Researcher: The target is an AbfB domain-containing protein from Actinomycetes, possibly just one domain of it, and the design is a 77-residue minibinder.

Target sequence: MALPLWRSGAELPLDERVSFQVTSDGFTDRVLRHRESLARTDVIAGDSAQQDREDATFVVRRGLADPSCYSLEAANQPGSYLRHAGFRVRLDPDDGSELFDRDATFCAQPGASASSVRLASVNELDGNIRHFAEEVWVAVKGGGHDYDRPESYEADVSWQVVPALAP

Starting binder sequence: QEVTFAEFRDAAREFMETLELAYLENPSFFGDGEGLRFMDALPALYLEVKATGDATDASRRLQELEEEFRAELEAAQ

Backbone model:
């Protein structure tokens, strides 16, 4: 059964390349990127190396488990999507399973800053994609892990969708 | 014997992780069998509890779901 209040509170540009900029004070020069099959945040700008800019570029797709939500395909690794495993966000190839589809599906909701978004997991209960110490996790505010710390949580799960660093 | 929402949430997250691990070990139970319903039932329970605020009753229901899952998984093997 679909849960309409949490499914689609914001829109992302389907089938377009984007980058995701951190909104946390002191870290706004960082963006979401993949490296060695893990999601991370790093300082990457338009004058950074091509590989870094490509690693920070994702194609917004309809959610593999729910077309009212989204899945994020790495532009430089077609067929691989951001997904959580053990709460850590990874970049993994789609294996066609129901579990992968759910792990790779996130619903866009308004973030804490104007025009920012948070990316809510469809299957990690109250989990949102969060940067924490340059790592990226599906975190629940006040949960039991270090990356669940309530301090700065609202900013840390809020991402600014920006023009792709590698258009 | 009251259970806080945070305690219920943490237990529910642990059960979801258990379901994910079980999926990797027993894909046919989840693909052709009754197992996939647990992956849908847990989020549904969670959202219901957020609306009602009754985490103590929810924890009892979570335990029942866990016991049912364990029994059905064992029977499928």
């Amino acid at each position: 059964m679909a849960l309409p209040l949490w499914r689609s509170g914001a829109e992302l540009p389907l089938d377009e390349r984007v980058s995701f900029q951190v909104t946390s004070d002191g870290f706004t020069d960082r963006v979401l990127r993949h490296r060695e099959s893990l999601a991370r945040t790093d300082v990457i700008a338009g004058d950074s190396a091509q590989q870094d800019r490509e690693d920070a570029t994702f194609v917004v797709r309809r959610g593999l488990a729910d077309p009212s939500c989204y899945s994020l395909e790495a532009a430089n690794q077609p067929g691989s999507y951001l997904r959580h495993a053990g709460f850590r966000v990874r970049l993994d190839p789609d294996d066609g399973s129901e579990l992968f589809d759910r792990d790779a599906t996130f619903c866009a909701q308004p973030g804490a800053s104007a025009s920012s978004v948070r990316l809510a997991s469809v299957n990690e209960l109250d989990g949102n994609i969060r940067h924490f110490a340059e790592e990226v996790w599906v975190a629940v505010k006040g949960g039991g892990h270090d990356y669940d710390r309530p301090e700065s949580y609202e900013a840390d799960v809020s991402w600014q969708v920006v023009p792709a660093l590698a258009p | 014997q009251e259970v806080t929402f945070a305690e219920f949430r943490d237990a529910a997250r642990e059960f979801m992780e258990t379901l994910e691990l079980a999926y990797l070990e027993n894909p046919s139970f989840f693909g052709d069998g009754e197992g996939l319903r647990f992956m849908d039932a847990l989020p549904a329970l969670y959202l219901e509890v957020k609306a009602t605020g009754d985490a103590t009753d929810a924890s009892r229901r979570l335990q029942e779901l866990e016991e049912e899952f364990r029994a059905e998984l064992e029977a499928a093997q």

What is the site like?

Modeller: It is mostly loops, with parts of helices and strands. The target offers hydrophobic side chains at Phe87, Leu99, Leu125 and Val140, acids at Glu98, Asp103, Glu124, Asp126 and Asp148, and a positive charge at Arg102. Two binder helices face it. Every structure and every change in binding here comes from prediction rather than measurement.

Researcher: On the binder's helix 1, Glu17 rests against the target's Phe87, and Tyr23 against its Ser97 and Leu99. What does E17H+Y23W do?

Modeller: The variant ranks about level with the starting design, which remains the incumbent. His17 still meets Phe87, while Trp23 lies against the target's Glu98 and Leu99. Similar contacts seem to replace the old ones, though the two mutations could also offset each other.

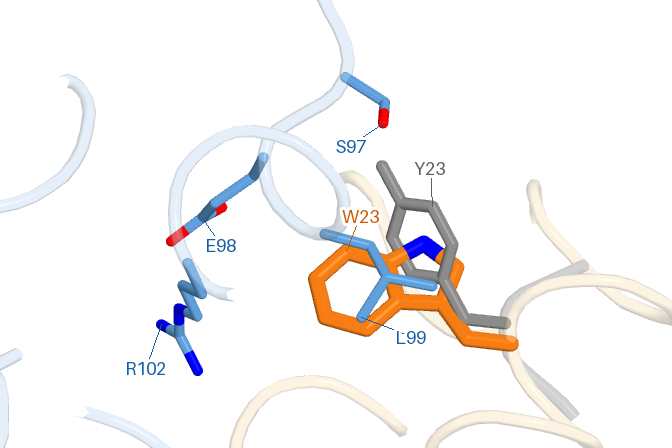
Y23W near the target's Ser97, Glu98, Leu99 and Arg102, with the old side chain gray, the new one orange and target residues blue. The close-ups each come from a single predicted structure, whose polar contacts are dashed; the text counts only contacts that most of the models share.

Researcher: The binder's Arg9, in the same helix, leans on the target's Val140. What about R9P?

Modeller: It comes out behind in the prediction, and the binder cannot be placed with confidence. Proline lacks both arginine's reach and the backbone NH a helix uses for hydrogen bonding, so it may disturb the helix as well as the contact.

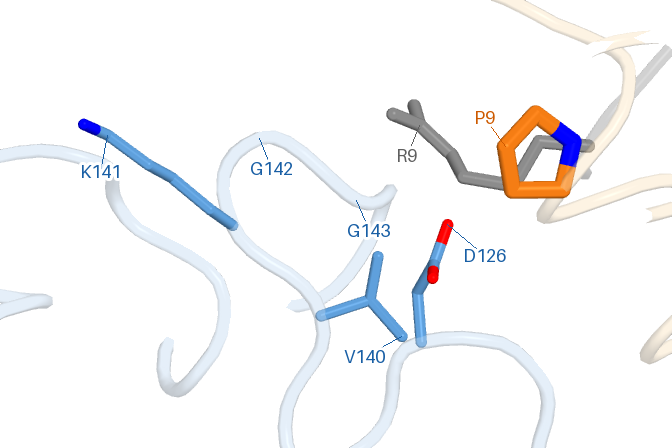
R9P, laid onto the earlier design's pose, near the target's Val140, Lys141, Gly142 and Gly143.

Researcher: In helix 2, the binder's Pro43 only grazes the target's Leu125. How does P43Q fare?

Modeller: It ranks far higher and becomes the incumbent. Gln43 hydrogen-bonds to the backbone of the target's Val122. Glutamine probably helps twice, by reaching an available backbone group and by removing a proline from a helix.

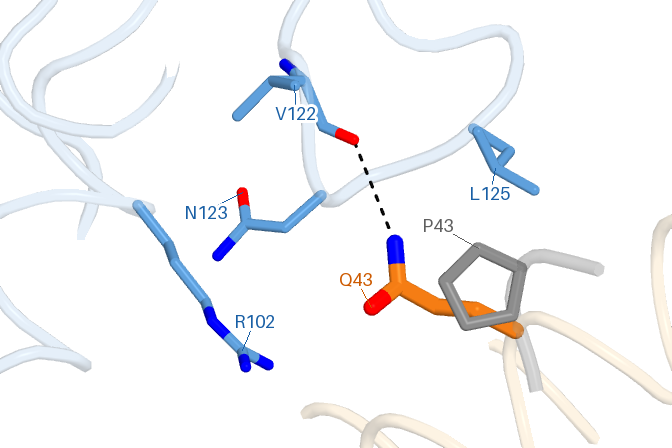
P43Q with the target's Arg102, Val122, Asn123 and Leu125.

Researcher: The binder's Lys50 lies against the target's Asp126 and forms a salt bridge with it. What happens with K50Y?

Modeller: That variant ranks lower. Tyr50 still touches Asp126 and hydrogen-bonds to it, but a neutral partner apparently does not replace the charge pairing.

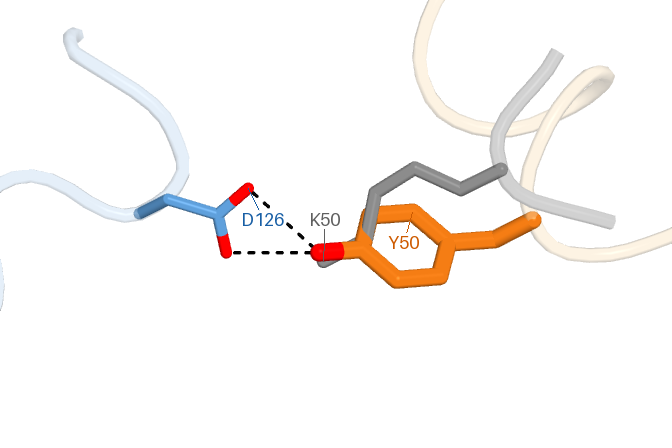
K50Y beside the target's Asp126.

Researcher: The binder's Glu20, in helix 1, sits near two like charges, the target's Asp103 and Glu124. And E20P?

Modeller: The prediction puts it behind the incumbent. Pro20 touches the target's Leu99, and the binder's Arg13 and Met16 gain contact with the target's Leu125. Distortion of the helix by proline may outweigh those contacts and the relief from repulsion.

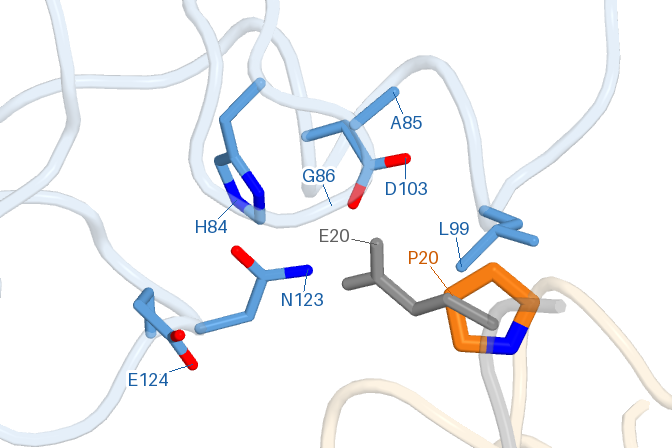
E20P with the target's Ala85, Gly86, Leu99, Asp103 and Glu124.

Researcher: What about E20F, replacing that same glutamate near the two acids?

Modeller: It ranks far lower, with no reliable binding arrangement predicted. The ring may be too bulky for this spot. Removing the charge is evidently not enough, at least with proline or phenylalanine.

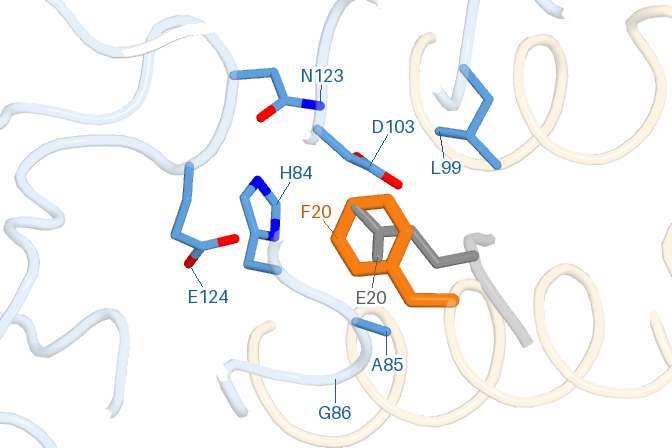
E20F with the target's His84, Ala85, Gly86, Asp103 and Glu124.

Researcher: Back at the binder's Lys50, paired with the target's Asp126, what does K50E give?

Modeller: It comes out far behind in the prediction. Glu50 places a negative charge next to Asp126, likely turning attraction into repulsion. The order here is positive, then neutral, then negative, as expected if charge is what matters.

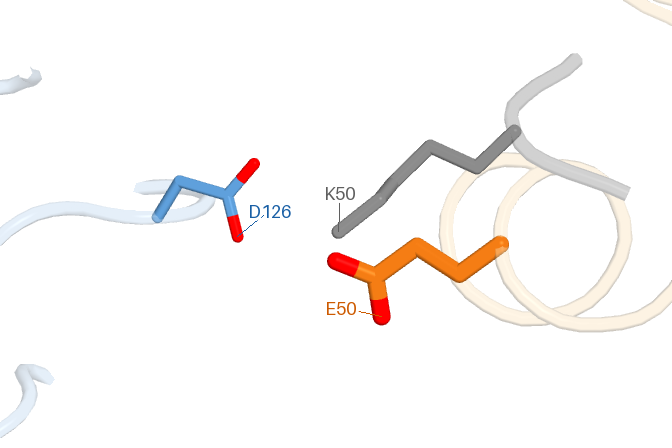
K50E beside the target's Asp126.

Researcher: The binder's Val49, in helix 2, has no consistent contact with the target. How does V49A compare?

Modeller: It ranks higher and is carried forward. Ala49 makes no consistent contact either, though the binder's Arg13 now meets the target's Leu125, its Leu24 meets Leu99, and its Glu17 nears the like-charged Glu124. Alanine suits helices better than valine and may let the binder settle differently, but the contacts give no direct explanation.

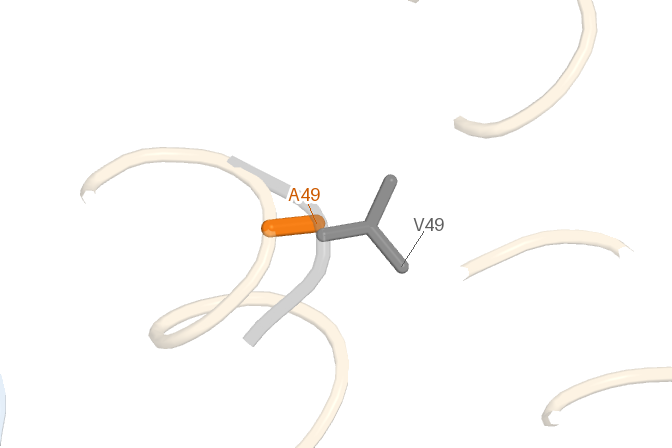
V49A, with no target residue close enough to be drawn.

Researcher: The binder's Leu42 sits against the target's Leu125. What about L42S?

Modeller: The ranking is essentially unchanged, so the incumbent stays. Ser42 has no lasting target contact, and the binder's Arg13 also leaves Leu125, while its Leu47 gains contact there. That substitute may be why Leu42 seems dispensable.

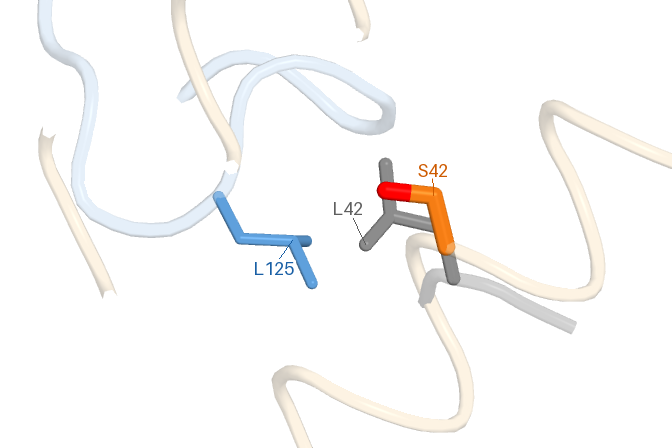
L42S beside the target's Leu125.

Researcher: The binder's Arg13 touches the target's Phe87, Leu125 and Val140, hydrogen-bonds to the Val138 backbone and forms a salt bridge with Asp148. The binder's Glu14 hydrogen-bonds to the target's His145. What does R13W+E14W do?

Modeller: The pair ranks far lower. Trp13 touches only the target's Val140 and Gly143, Trp14 finds no steady partner, and the binder's Arg9 loses Val140. Giving up the salt bridge and hydrogen bonds is a plausible cause, but the cost cannot be divided between the mutations.

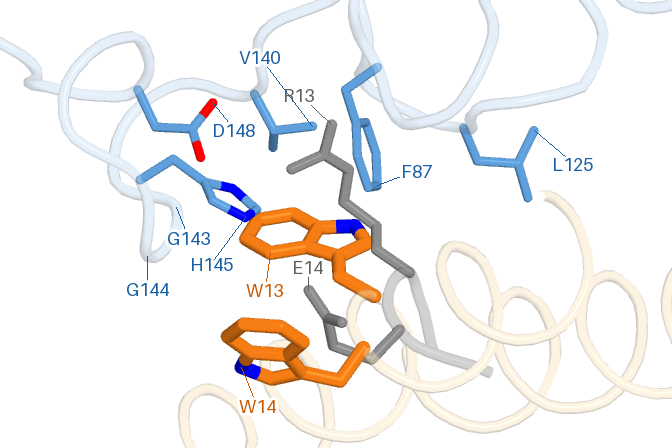
R13W+E14W with the target's Phe87, Val140, Gly143, His145 and Asp148.

Researcher: The binder's Met16 just brushes the target's Asn123, Glu124 and Leu125. Its Glu17 lies on the target's Gly86 and Phe87, near the like-charged Glu124. How about M16R+E17L?

Modeller: This variant comes out ahead in the prediction and takes over as the incumbent. Arg16 forms salt bridges with the target's Asp103 and Glu124, and rests on Asn123 while hydrogen-bonding to its backbone. Leu17 sits on Phe87, and the binder's Glu20 gains a hydrogen bond to the target's Gly86 backbone. Adding a positive charge and removing a negative one should both suit this acidic patch, though this variant cannot separate their effects.

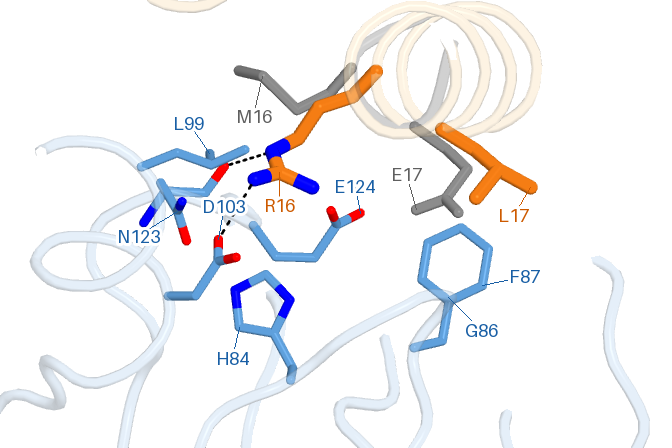
M16R+E17L with the target's Gly86, Phe87, Asp103, Asn123 and Glu124.

Researcher: The binder's Asp10 makes only glancing contact with the target's Gly143 and Gly144. And D10M?

Modeller: It ranks lower. Met10 lies against Gly144, and the binder's Arg13 gains a hydrogen bond to the target's Gly143 backbone, so the contacts do not explain the drop. A glycine loop may offer methionine little hydrophobic surface.

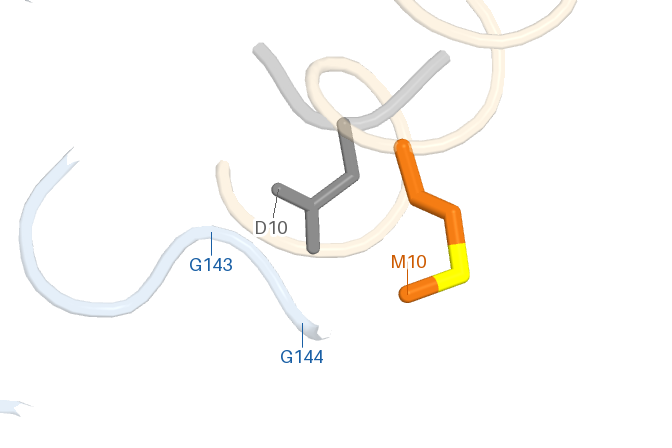
D10M beside the target's Gly143 and Gly144.

Researcher: The binder's Arg16 bridges the target's Asp103 and Glu124 and holds Asn123. What does R16W do?

Modeller: It falls behind in the prediction. Trp16 touches the target's His84, Phe87, Asn123 and Glu124, and hydrogen-bonds to Glu124. Broader packing apparently cannot make up for the lost salt bridges.

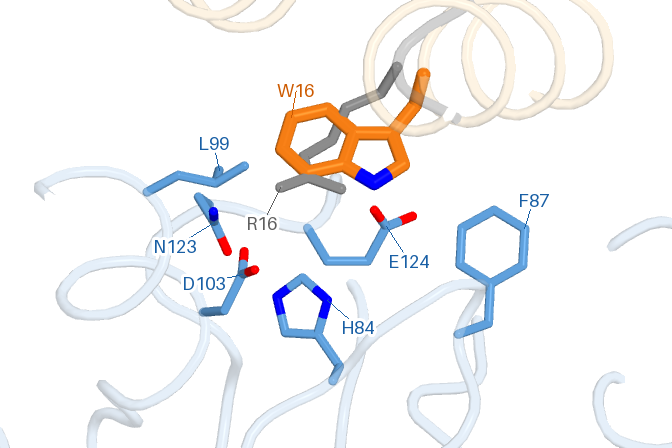
R16W with the target's His84, Phe87, Asp103, Asn123 and Glu124.

Researcher: The binder's Arg13 now pairs with the target's Glu124 and Asp148 while lying on Phe87 and Val140. Its Asp40, in helix 2, pairs with the target's Arg102. What about R13E+D40P?

Modeller: The variant ranks far lower, and its placement on the target is uncertain. Glu13 would face acids, while Pro40 would give up a salt bridge and could bend helix 2. Either or both might be responsible.

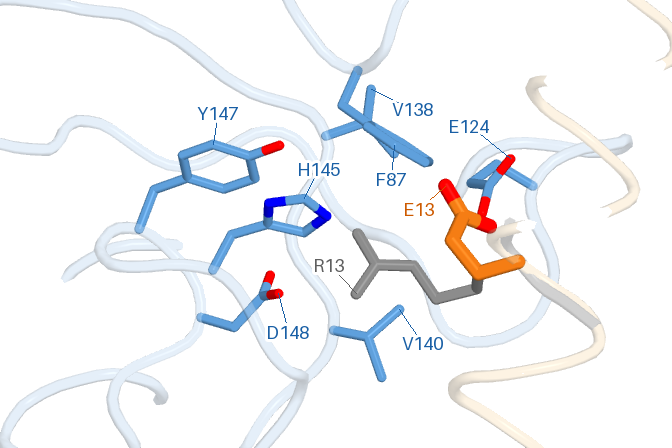
R13E, laid onto the earlier design's pose, with the target's Phe87, Glu124, Val140 and Asp148.

Researcher: R16M swaps the binder's arginine at the target's Asp103, Glu124 and Asn123 back to methionine, keeping Leu17. How does that rank?

Modeller: Lower than the incumbent. Met16 only skims Asn123 and Glu124. The binder's Glu20 loses its hydrogen bond to the target's Gly86 and again sits near Glu124. This isolates Arg16 as a contributor, most likely through its charge, which tryptophan also lacks. The separate value of Leu17 remains unsettled.

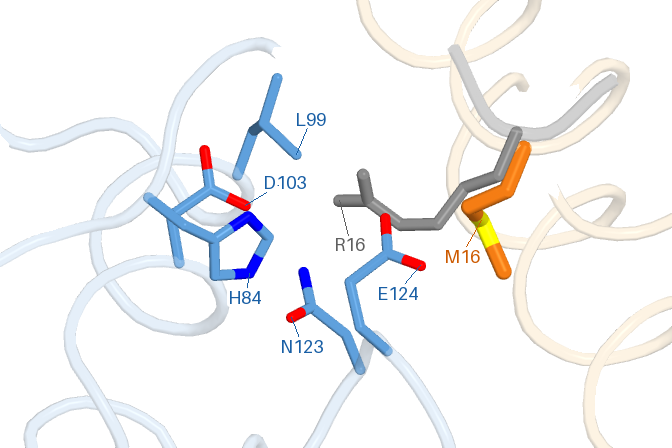
R16M with the target's Asp103, Asn123 and Glu124.

Researcher: The binder's Leu36, in helix 2, rests against the target's Glu98. What happens with L36E?

Modeller: It comes out far behind in the prediction. Glu36 still touches Glu98, but now two negative charges meet, and repulsion is the likely cost.

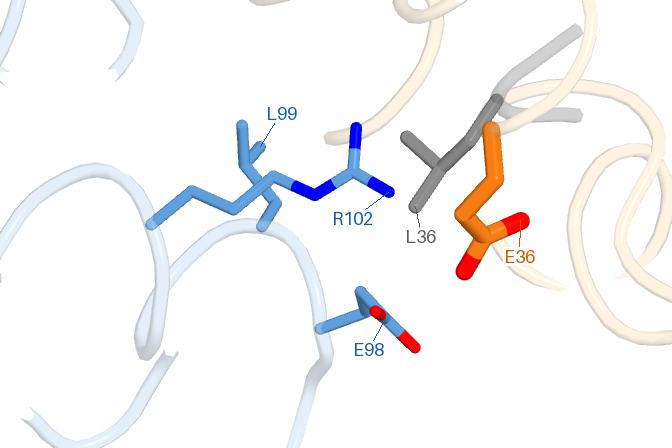
L36E with the target's Glu98, Leu99 and Arg102.

Researcher: Which design is best overall?

Modeller: The one carrying M16R+E17L+P43Q+V49A. It ranks far higher than the starting design, and its interface is predicted with confidence.

Its sequence is: QEVTFAEFRDAAREFRLTLELAYLENPSFFGDGEGLRFMDALQALYLEAKATGDATDASRRLQELEEEFRAELEAAQ

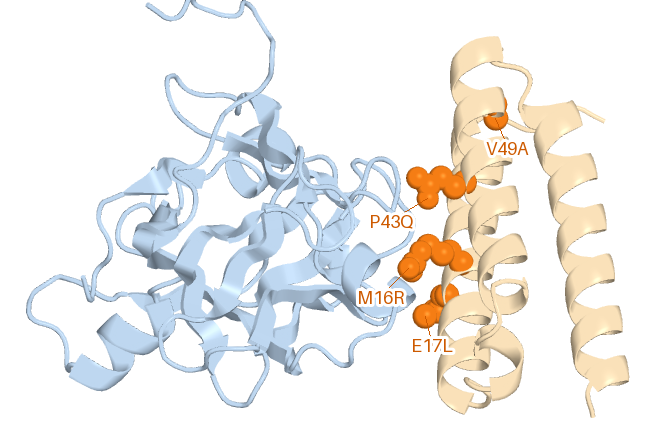
The whole final complex, with the target pale blue, the binder pale orange and side chains that differ from the start as orange spheres.

Researcher: So what does this target want from a binder?

Modeller: The predictions favor positive side chains facing its acids: the binder's Arg16 at the target's Asp103 and Glu124, Lys50 at Asp126, and probably Arg13 at Glu124 and Asp148, though Arg13 is only changed alongside other residues. They also favor glutamine at binder position 43, reaching the target's Val122 backbone, and alanine over valine at 49.

Around these, the modelled binder sets Arg9 on the target's Val140, Leu17 on Phe87, Tyr23 and Met39 on Leu99, Tyr46 and Leu47 on Leu125, and Asp40 opposite Arg102. Its Glu20 hydrogen-bonds to the target's Gly86 backbone despite the nearby Asp103, and its position 42 tolerates serine.

The predictions disfavor acids at binder positions 36 and 50, prolines within these helices, phenylalanine at 20, methionine at 10, and trading a salt bridge for an uncharged side chain, even one that touches more of the target.